# Tuning a nanobody against a Streptomyces acyl carrier protein

The nanobody covers a patch of a Streptomyces acyl carrier protein made of a helix near the N-terminus, the loops on either side, and the edge of another helix. Acidic and basic side chains mingle there with small nonpolar ones.

Target sequence: MTSPVKVDTRVCEVIAAVLGSSAPAEIKNDDELRGIGIDSLSILEIVVRVEKECGITIGDSEIFEAALCRVDDLVKLVQSHVENS

Starting nanobody: AVQLQASGGGFVQPGGSLRLSCAASGFTFSDYVMGWFRQAPGKEREFVSYIGSFGDFTYYADSVKGRFTISRDNSKNTVYLQMNSLRAEDTATYYCAKSDTVSVSRRASAYDYWGQGTQVTVSS

Predicted complex (target, then binder):
Amino acid sequence: MTSPVKVDTRVCEVIAAVLGSSAPAEIKNDDELRGIGIDSLSILEIVVRVEKECGITIGDSEIFEAALCRVDDLVKLVQSHVENS
Amino acid sequence: AVQLQASGGGFVQPGGSLRLSCAASGFTFSDYVMGWFRQAPGKEREFVSYIGSFGDFTYYADSVKGRFTISRDNSKNTVYLQMNSLRAEDTATYYCAKSDTVSVSRRASAYDYWGQGTQVTVSS
């Protein structure tokens, strides 16, 4: 009894958790990370939580080279690792 | 078919407590954000709270923050709303709702399936 992991939902949930009371009313895939208040330190916290929840490992250099700008950029990065596991 | 069955409503005096339950079926409960909304007669449906798919993240409307607690038990496919320090303005039909998969949202339009609701009446 298994269902595919909903990566976009999990990523958005982690972002909302990191932002806490500062989270906007809605977090969507096309939102810019800086536009919703995510800075470079917050990105690292998000990645660590996602790695743990999804059972994946994303290399530090890979995060750096990905030039993450939008929520969807992070979703795609996470999805590629979920698919390769 | 997706089904959400809310229960636990009733009549209570101001300052009292109630615990609502919402039993879910027809989908993989642990994949989805769940929410509670409420609607008083003659008013539009109002956001109350949501809880993340693993139960580790919660969000509350300002009007209920500190008085209401949302929780979920993924082994029982159930979401709960513990309502303390109830006030007359909390009188409403309370609805549980299942998110769609594209957003985390306080907006009712982001929820694709809704329960029938349970009535909560706070009156002295």
């Amino acid at each position: 009894m298994t269902s595919p992991v909903k990566v976009d939902t999990r990523v958005c949930e982690v972002i909302a958790a990191v932002l806490g009371s500062s989270a906007p009313a809605e977090i969507k895939n096309d939102d810019e990370l800086r536009g919703i208040g995510i800075d470079s330190l917050s990105i690292l916290e998000i990645v660590v939580r996602v790695e743990k929840e999804c059972g994946i490992t994303i290399g530090d250099s890979e995060i750096f080279e990905a030039a993450l700008c939008r929520v969807d950029d992070l979703v795609k990065l996470v999805q590629s690792h979920v698919e390769n596991s | 078919a997706v089904q959400l069955q809310a229960s636990g409503g009733g009549f209570v005096q101001p300052g009292g407590s109630l615990r609502l339950s919402c039993a879910a079926s027809g989908f993989t409960f642990s994949d989805y954000v769940m929410g509670w909304f409420r609607q008083a007669p003659g008013k539009e449906r109002e956001f109350v709270s949501y809880i993340g798919s693993f139960g580790d993240f919660t969000y509350y409307a300002d009007s209920v923050k500190g008085r209401f607690t949302i929780s979920r038990d993924n082994s029982k496919n159930t979401v709960y709303l513990q309502m303390n320090s109830l006030r007359a303005e909390d009188t409403a039909t309370y609805y549980c709702a299942k998110s769609d998969t594209v957003s985390v949202s306080r907006r009712a339009s982001a929820y694709d399936y809704w329960g029938q609701g349970t009535q909560v009446t706070v009156s002295s």

All structures and mutation effects here come from computation, not from experiment. Numbering runs sequentially along each chain, without an antibody scheme. Every mutation is made in the binder, on the best design so far, called the template.

## S53W

Ser53 lies in CDR2, and its contacts are unknown because the starting nanobody cannot be placed reliably on the target. True or false: S53W boosts predicted affinity? False; it goes down. The variant has no dependable placement either, so contacts cannot explain the drop.

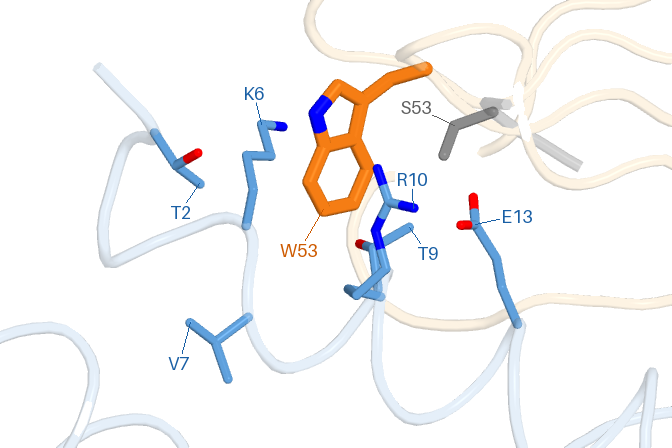
S53W near target Thr9, Arg10 and Glu13, with the old side chain gray, the new one orange and target residues blue. These views use one predicted model apiece and draw its polar contacts as dashes; the description keeps to bonds found in a majority of the models.

## S53T

This mutation adds a methyl group to the same serine. Is S53T predicted to make a weaker binder? No, a stronger one, and it becomes the template. The nanobody now takes a defined position, with Thr53 hydrogen-bonding to target Glu13 through both side chain and backbone. Threonine may hold its hydroxyl more steadily than serine, whereas tryptophan offers bulk and no hydroxyl.

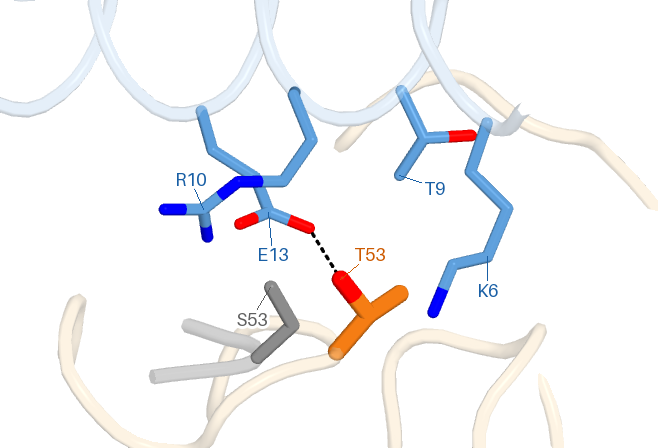
S53T with target Lys6, Thr9, Arg10 and Glu13.

## V102K

Val102 in CDR3 rests against target Asp8, and its backbone hydrogen-bonds to target Thr9. Does V102K make the modelled association less stable? No, stability is about the same, and the template stays. Lys102 only grazes the target. Elsewhere, binder Val33 gains contact with target Glu13 while binder Ser105 loses a hydrogen bond to target Glu26, so gains and losses may cancel.

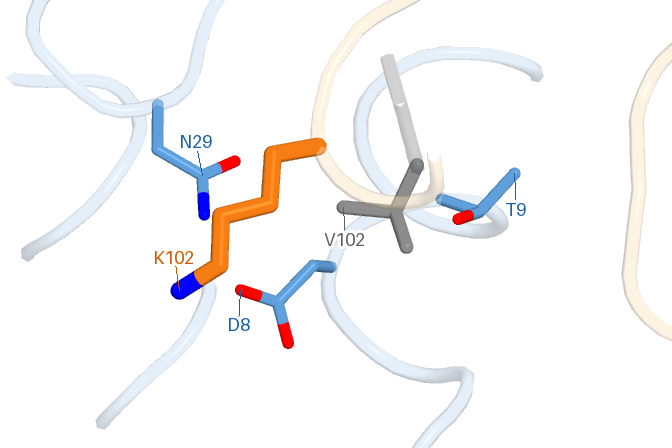
V102K with target Asp8, Thr9 and Asn29.

## F54L, F57V and V102K

In CDR2, Phe54 touches target Arg10, and Phe57 spreads over target Arg10, Glu13, Val14, Ala17, Arg49 and Glu53. Val102 still meets target Asp8 and Thr9. Would F54L, F57V and V102K together change predicted binding? Yes, it is stronger, and all three enter the template.

Leu54 keeps the Arg10 contact, Val57 touches just Glu13 and Ala17, and Lys102 forms a salt bridge with Asp8. Binder Ser105 again loses its hydrogen bond. Smaller side chains may suit this charged surface better than aromatic rings, but no single mutation can take the credit.

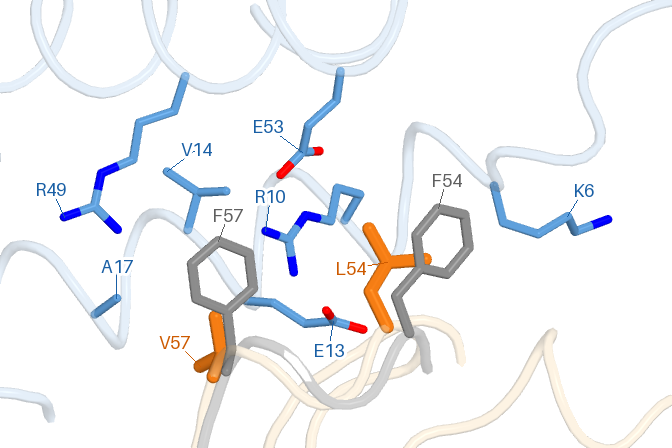
F57V and F54L with target Arg10, Glu13, Ala17, Arg49 and their neighbors.

## A108P

Ala108 in CDR3 has no lasting contact with the target. In which direction does A108P push computed binding? Nowhere; it stays put, and the template keeps alanine. Proline makes no steady contact either, which probably explains the indifference.

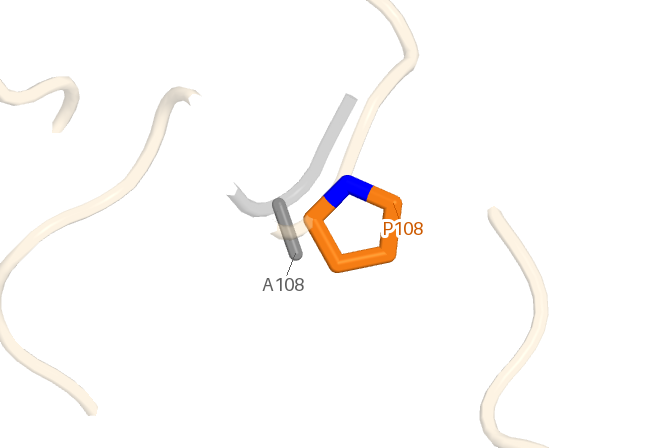
A108P, with no target residue near enough to draw.

## S105I

Ser105 in CDR3 lies against target Glu26. What does S105I do to the predicted interaction? It loosens it greatly, so serine stays. The nanobody no longer has a reliable position, suggesting that a larger, nonpolar side chain fits badly beside this acidic residue.

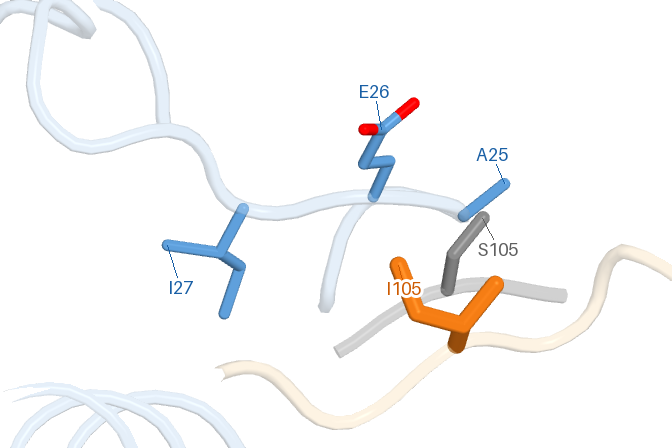
S105I with target Ala25, Glu26 and Ile27.

## D100P

Asp100 in CDR3 makes no steady target contact. True or false: D100P raises predicted affinity? True, and Pro100 joins the template. The proline does not engage the target itself. Nearby, binder Lys102 trades its salt bridge with target Asp8 for backbone hydrogen bonds to target Thr9 and Asn29, and settles against Asn29. Proline restricts backbone rotation and may shape the loop for these bonds.

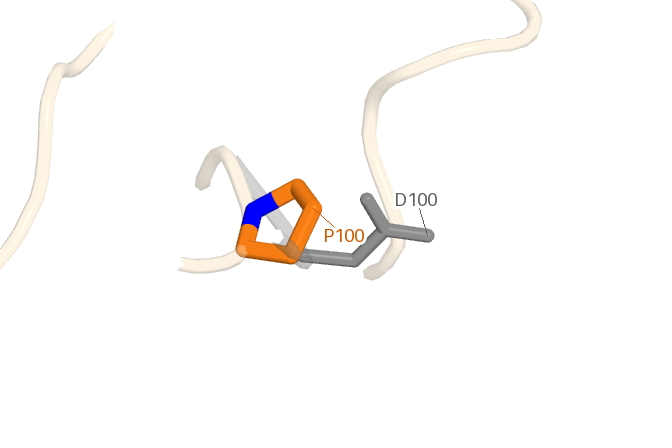
D100P, with no target residue close enough to show.

## S103Y

Ser103 in CDR3 touches target Lys28. Is S103Y expected to make a weaker binder? Yes, much weaker, and the variant is dropped. Tyr103 still touches Lys28, so the contacts do not explain the loss. The large ring may disturb the loop's fit.

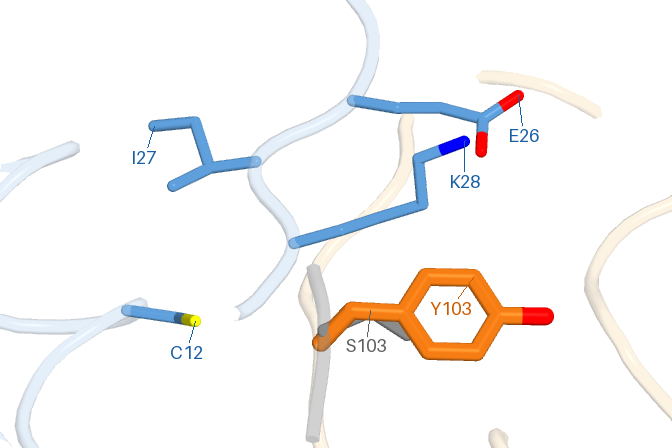
S103Y with target Cys12, Glu26, Ile27 and Lys28.

## V104F

Val104 in CDR3 nestles against target Cys12, Glu13 and Ile27, and shares a backbone hydrogen bond with Ile27. Does V104F make the modelled association less stable? Yes, far less, so valine stays. The variant cannot be placed with confidence. The space between the target's helix and loop is probably too small for a phenyl ring.

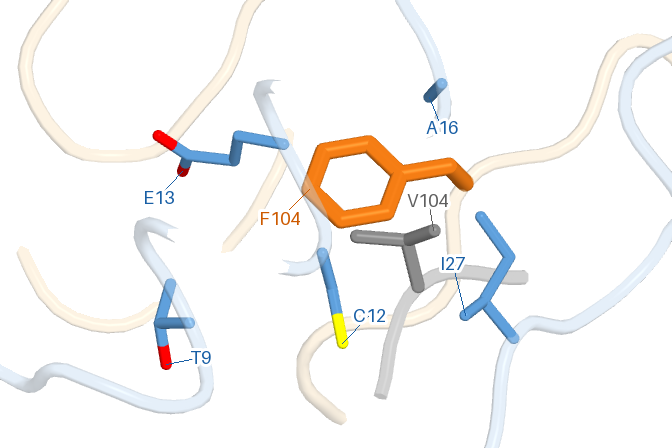
V104F with target Thr9, Cys12, Glu13, Ala16 and Ile27.

## V104L

Leucine adds just one carbon to the valine that sits against target Cys12, Glu13 and Ile27. Would the V104L variant bind any differently from the template? Yes, it is predicted to bind far more weakly, and it is set aside. Again no reliable placement emerges. Both replacements are nonpolar, so the site seems to need valine's compact, beta-branched shape.

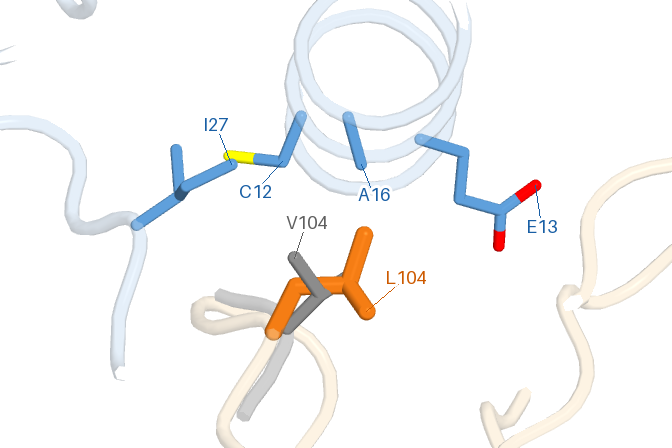
V104L with target Cys12, Glu13, Ala16 and Ile27.

## D31Q

Asp31 in CDR1 leans on target Lys6. Which way does D31Q push predicted binding? Neither way to speak of, and the template is unchanged. Gln31 keeps the contact, so the negative charge appears to contribute little, even beside a lysine.

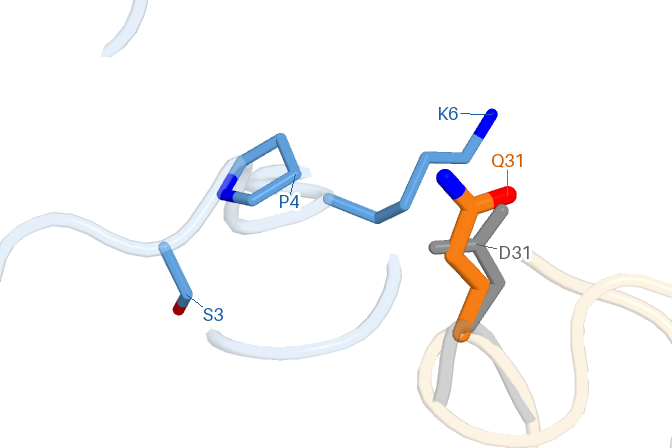
D31Q with target Ser3, Pro4 and Lys6.

## R107Y

Arg107 in CDR3 lies along target Ala25 and Glu26. What does R107Y do to the computed interaction? Nothing notable; it holds, and arginine stays. Tyr107 covers the same two residues, suggesting that either large side chain can supply this contact.

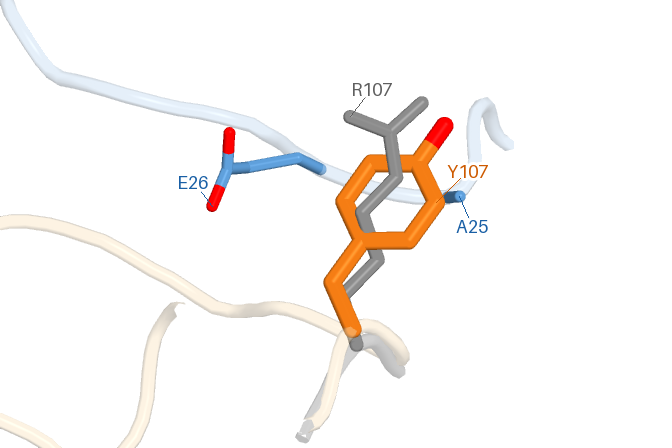
R107Y with target Ala25 and Glu26.

## K102V

Lys102 now touches target Asp8 and Asn29, with backbone hydrogen bonds to target Thr9 and Asn29. True or false: returning to valine boosts predicted affinity? False; it falls sharply, and lysine stays.

Val102 keeps the Asp8 and Thr9 contacts but loses Asn29, and binder Ser103 parts from target Lys28. Valine and lysine were about equal in an earlier template, so lysine's advantage probably depends on the mutations adopted since, perhaps through the loop shape that came with Pro100.

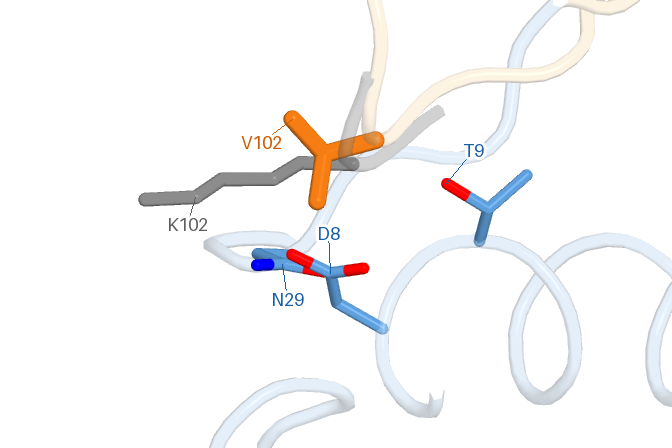
K102V with target Asp8, Thr9 and Asn29.

## K102S

Here a small polar residue replaces the lysine that engages target Asp8, Thr9 and Asn29. Is K102S predicted to make a weaker binder? Yes, though the loss is smaller than with valine, and lysine again stays. Ser102 touches Asp8 and hydrogen-bonds to Asn29, but the backbone bonds are gone. Keeping one link to Asn29 may soften the loss.

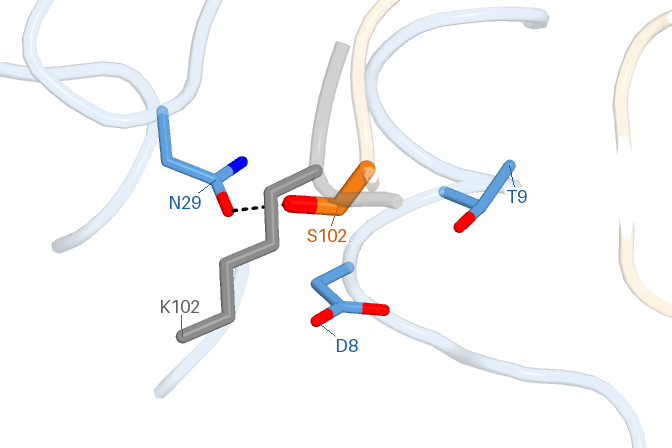
K102S with target Asp8, Thr9 and Asn29.

## T101G

Thr101 in CDR3 only brushes target Thr9. Does T101G make the modelled association less stable? No, it becomes more stable, and Gly101 enters the template. Glycine also just brushes Thr9, and binder Lys102 stops packing against target Asn29 while keeping its hydrogen bonds. These contacts do not account for the gain. Glycine may let the backbone turn more easily after Pro100.

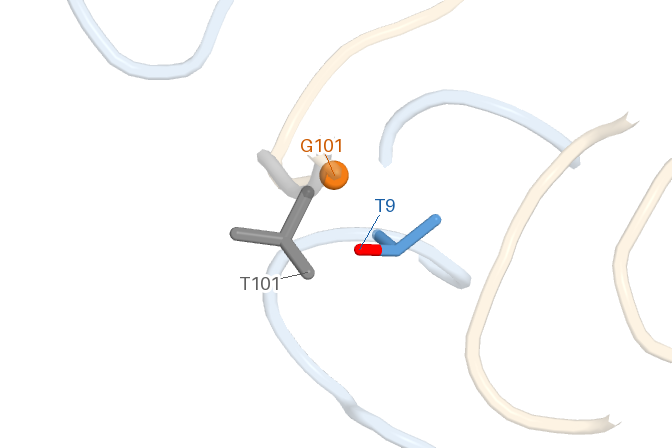
T101G with target Thr9.

## S105Y

In this template, Ser105 both touches and hydrogen-bonds to target Glu26. Would S105Y change predicted binding? Yes, it becomes far weaker, so serine stays. The variant has no trustworthy placement. Tyrosine retains a hydroxyl yet fails as isoleucine does, which points to size as the likely problem.

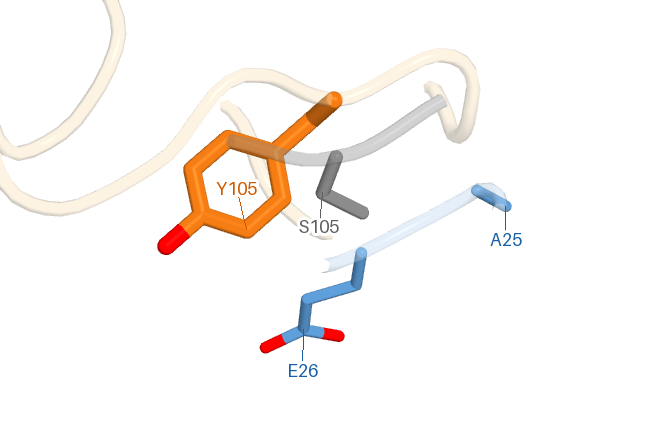
S105Y with target Ala25 and Glu26.

## D56N, K102R and S105R

Asp56 in CDR2 forms salt bridges with target Arg10 and Arg49, though it also sits near the like charges of target Glu13 and Glu53. Binder Lys102 engages target Asp8, Thr9 and Asn29, and binder Ser105 bonds to target Glu26. In which direction do D56N, K102R and S105R together push computed binding? Steeply downward, and none is kept.

The nanobody cannot be positioned reliably. Lost salt bridges at position 56 or crowding at 105 could be responsible, but this variant cannot separate the three effects.

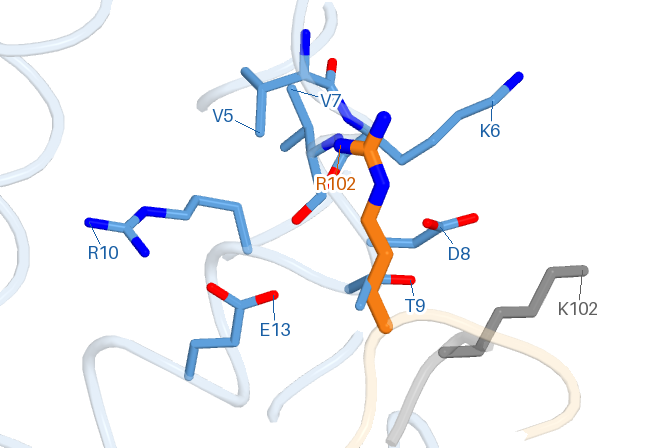
K102R, with the variant laid onto the template's pose, near target Asp8, Thr9, Arg10 and their neighbors.

## The best design and what the target wants

The best design carries S53T, F54L, F57V, D100P, T101G and V102K. It has a confidently modelled interface and is predicted to bind far better than the start.

Final sequence: AVQLQASGGGFVQPGGSLRLSCAASGFTFSDYVMGWFRQAPGKEREFVSYIGTLGDVTYYADSVKGRFTISRDNSKNTVYLQMNSLRAEDTATYYCAKSPGKSVSRRASAYDYWGQGTQVTVSS

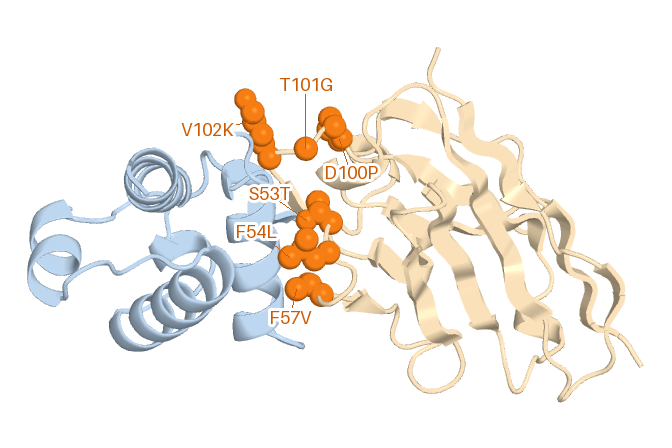
The whole final complex, with the target pale blue, the binder pale orange and side chains that differ from the start as orange spheres.

Against the target's helices, the predictions favor a threonine at binder position 53 to hydrogen-bond with target Glu13. Aliphatic Leu54 and Val57 accompany it, and Asp56 bridges target Arg10 and Arg49, although none of these three binder residues is tested alone.

Along the target's loop, they favor a close-fitting CDR3 that pairs backbone with backbone: binder Lys102, Val104 and Arg106 bond to target Asn29, Ile27 and Ala25, respectively. This stretch does best with lysine at 102, compact valine at 104 and small serines at 103 and 105, preceded by a proline and a glycine that probably shape the loop. Binder positions 31, 107 and 108 tolerate the mutations tried. The predictions argue against adding bulk at 103, 104 or 105, and against shortening Lys102 once the loop engages target Asn29.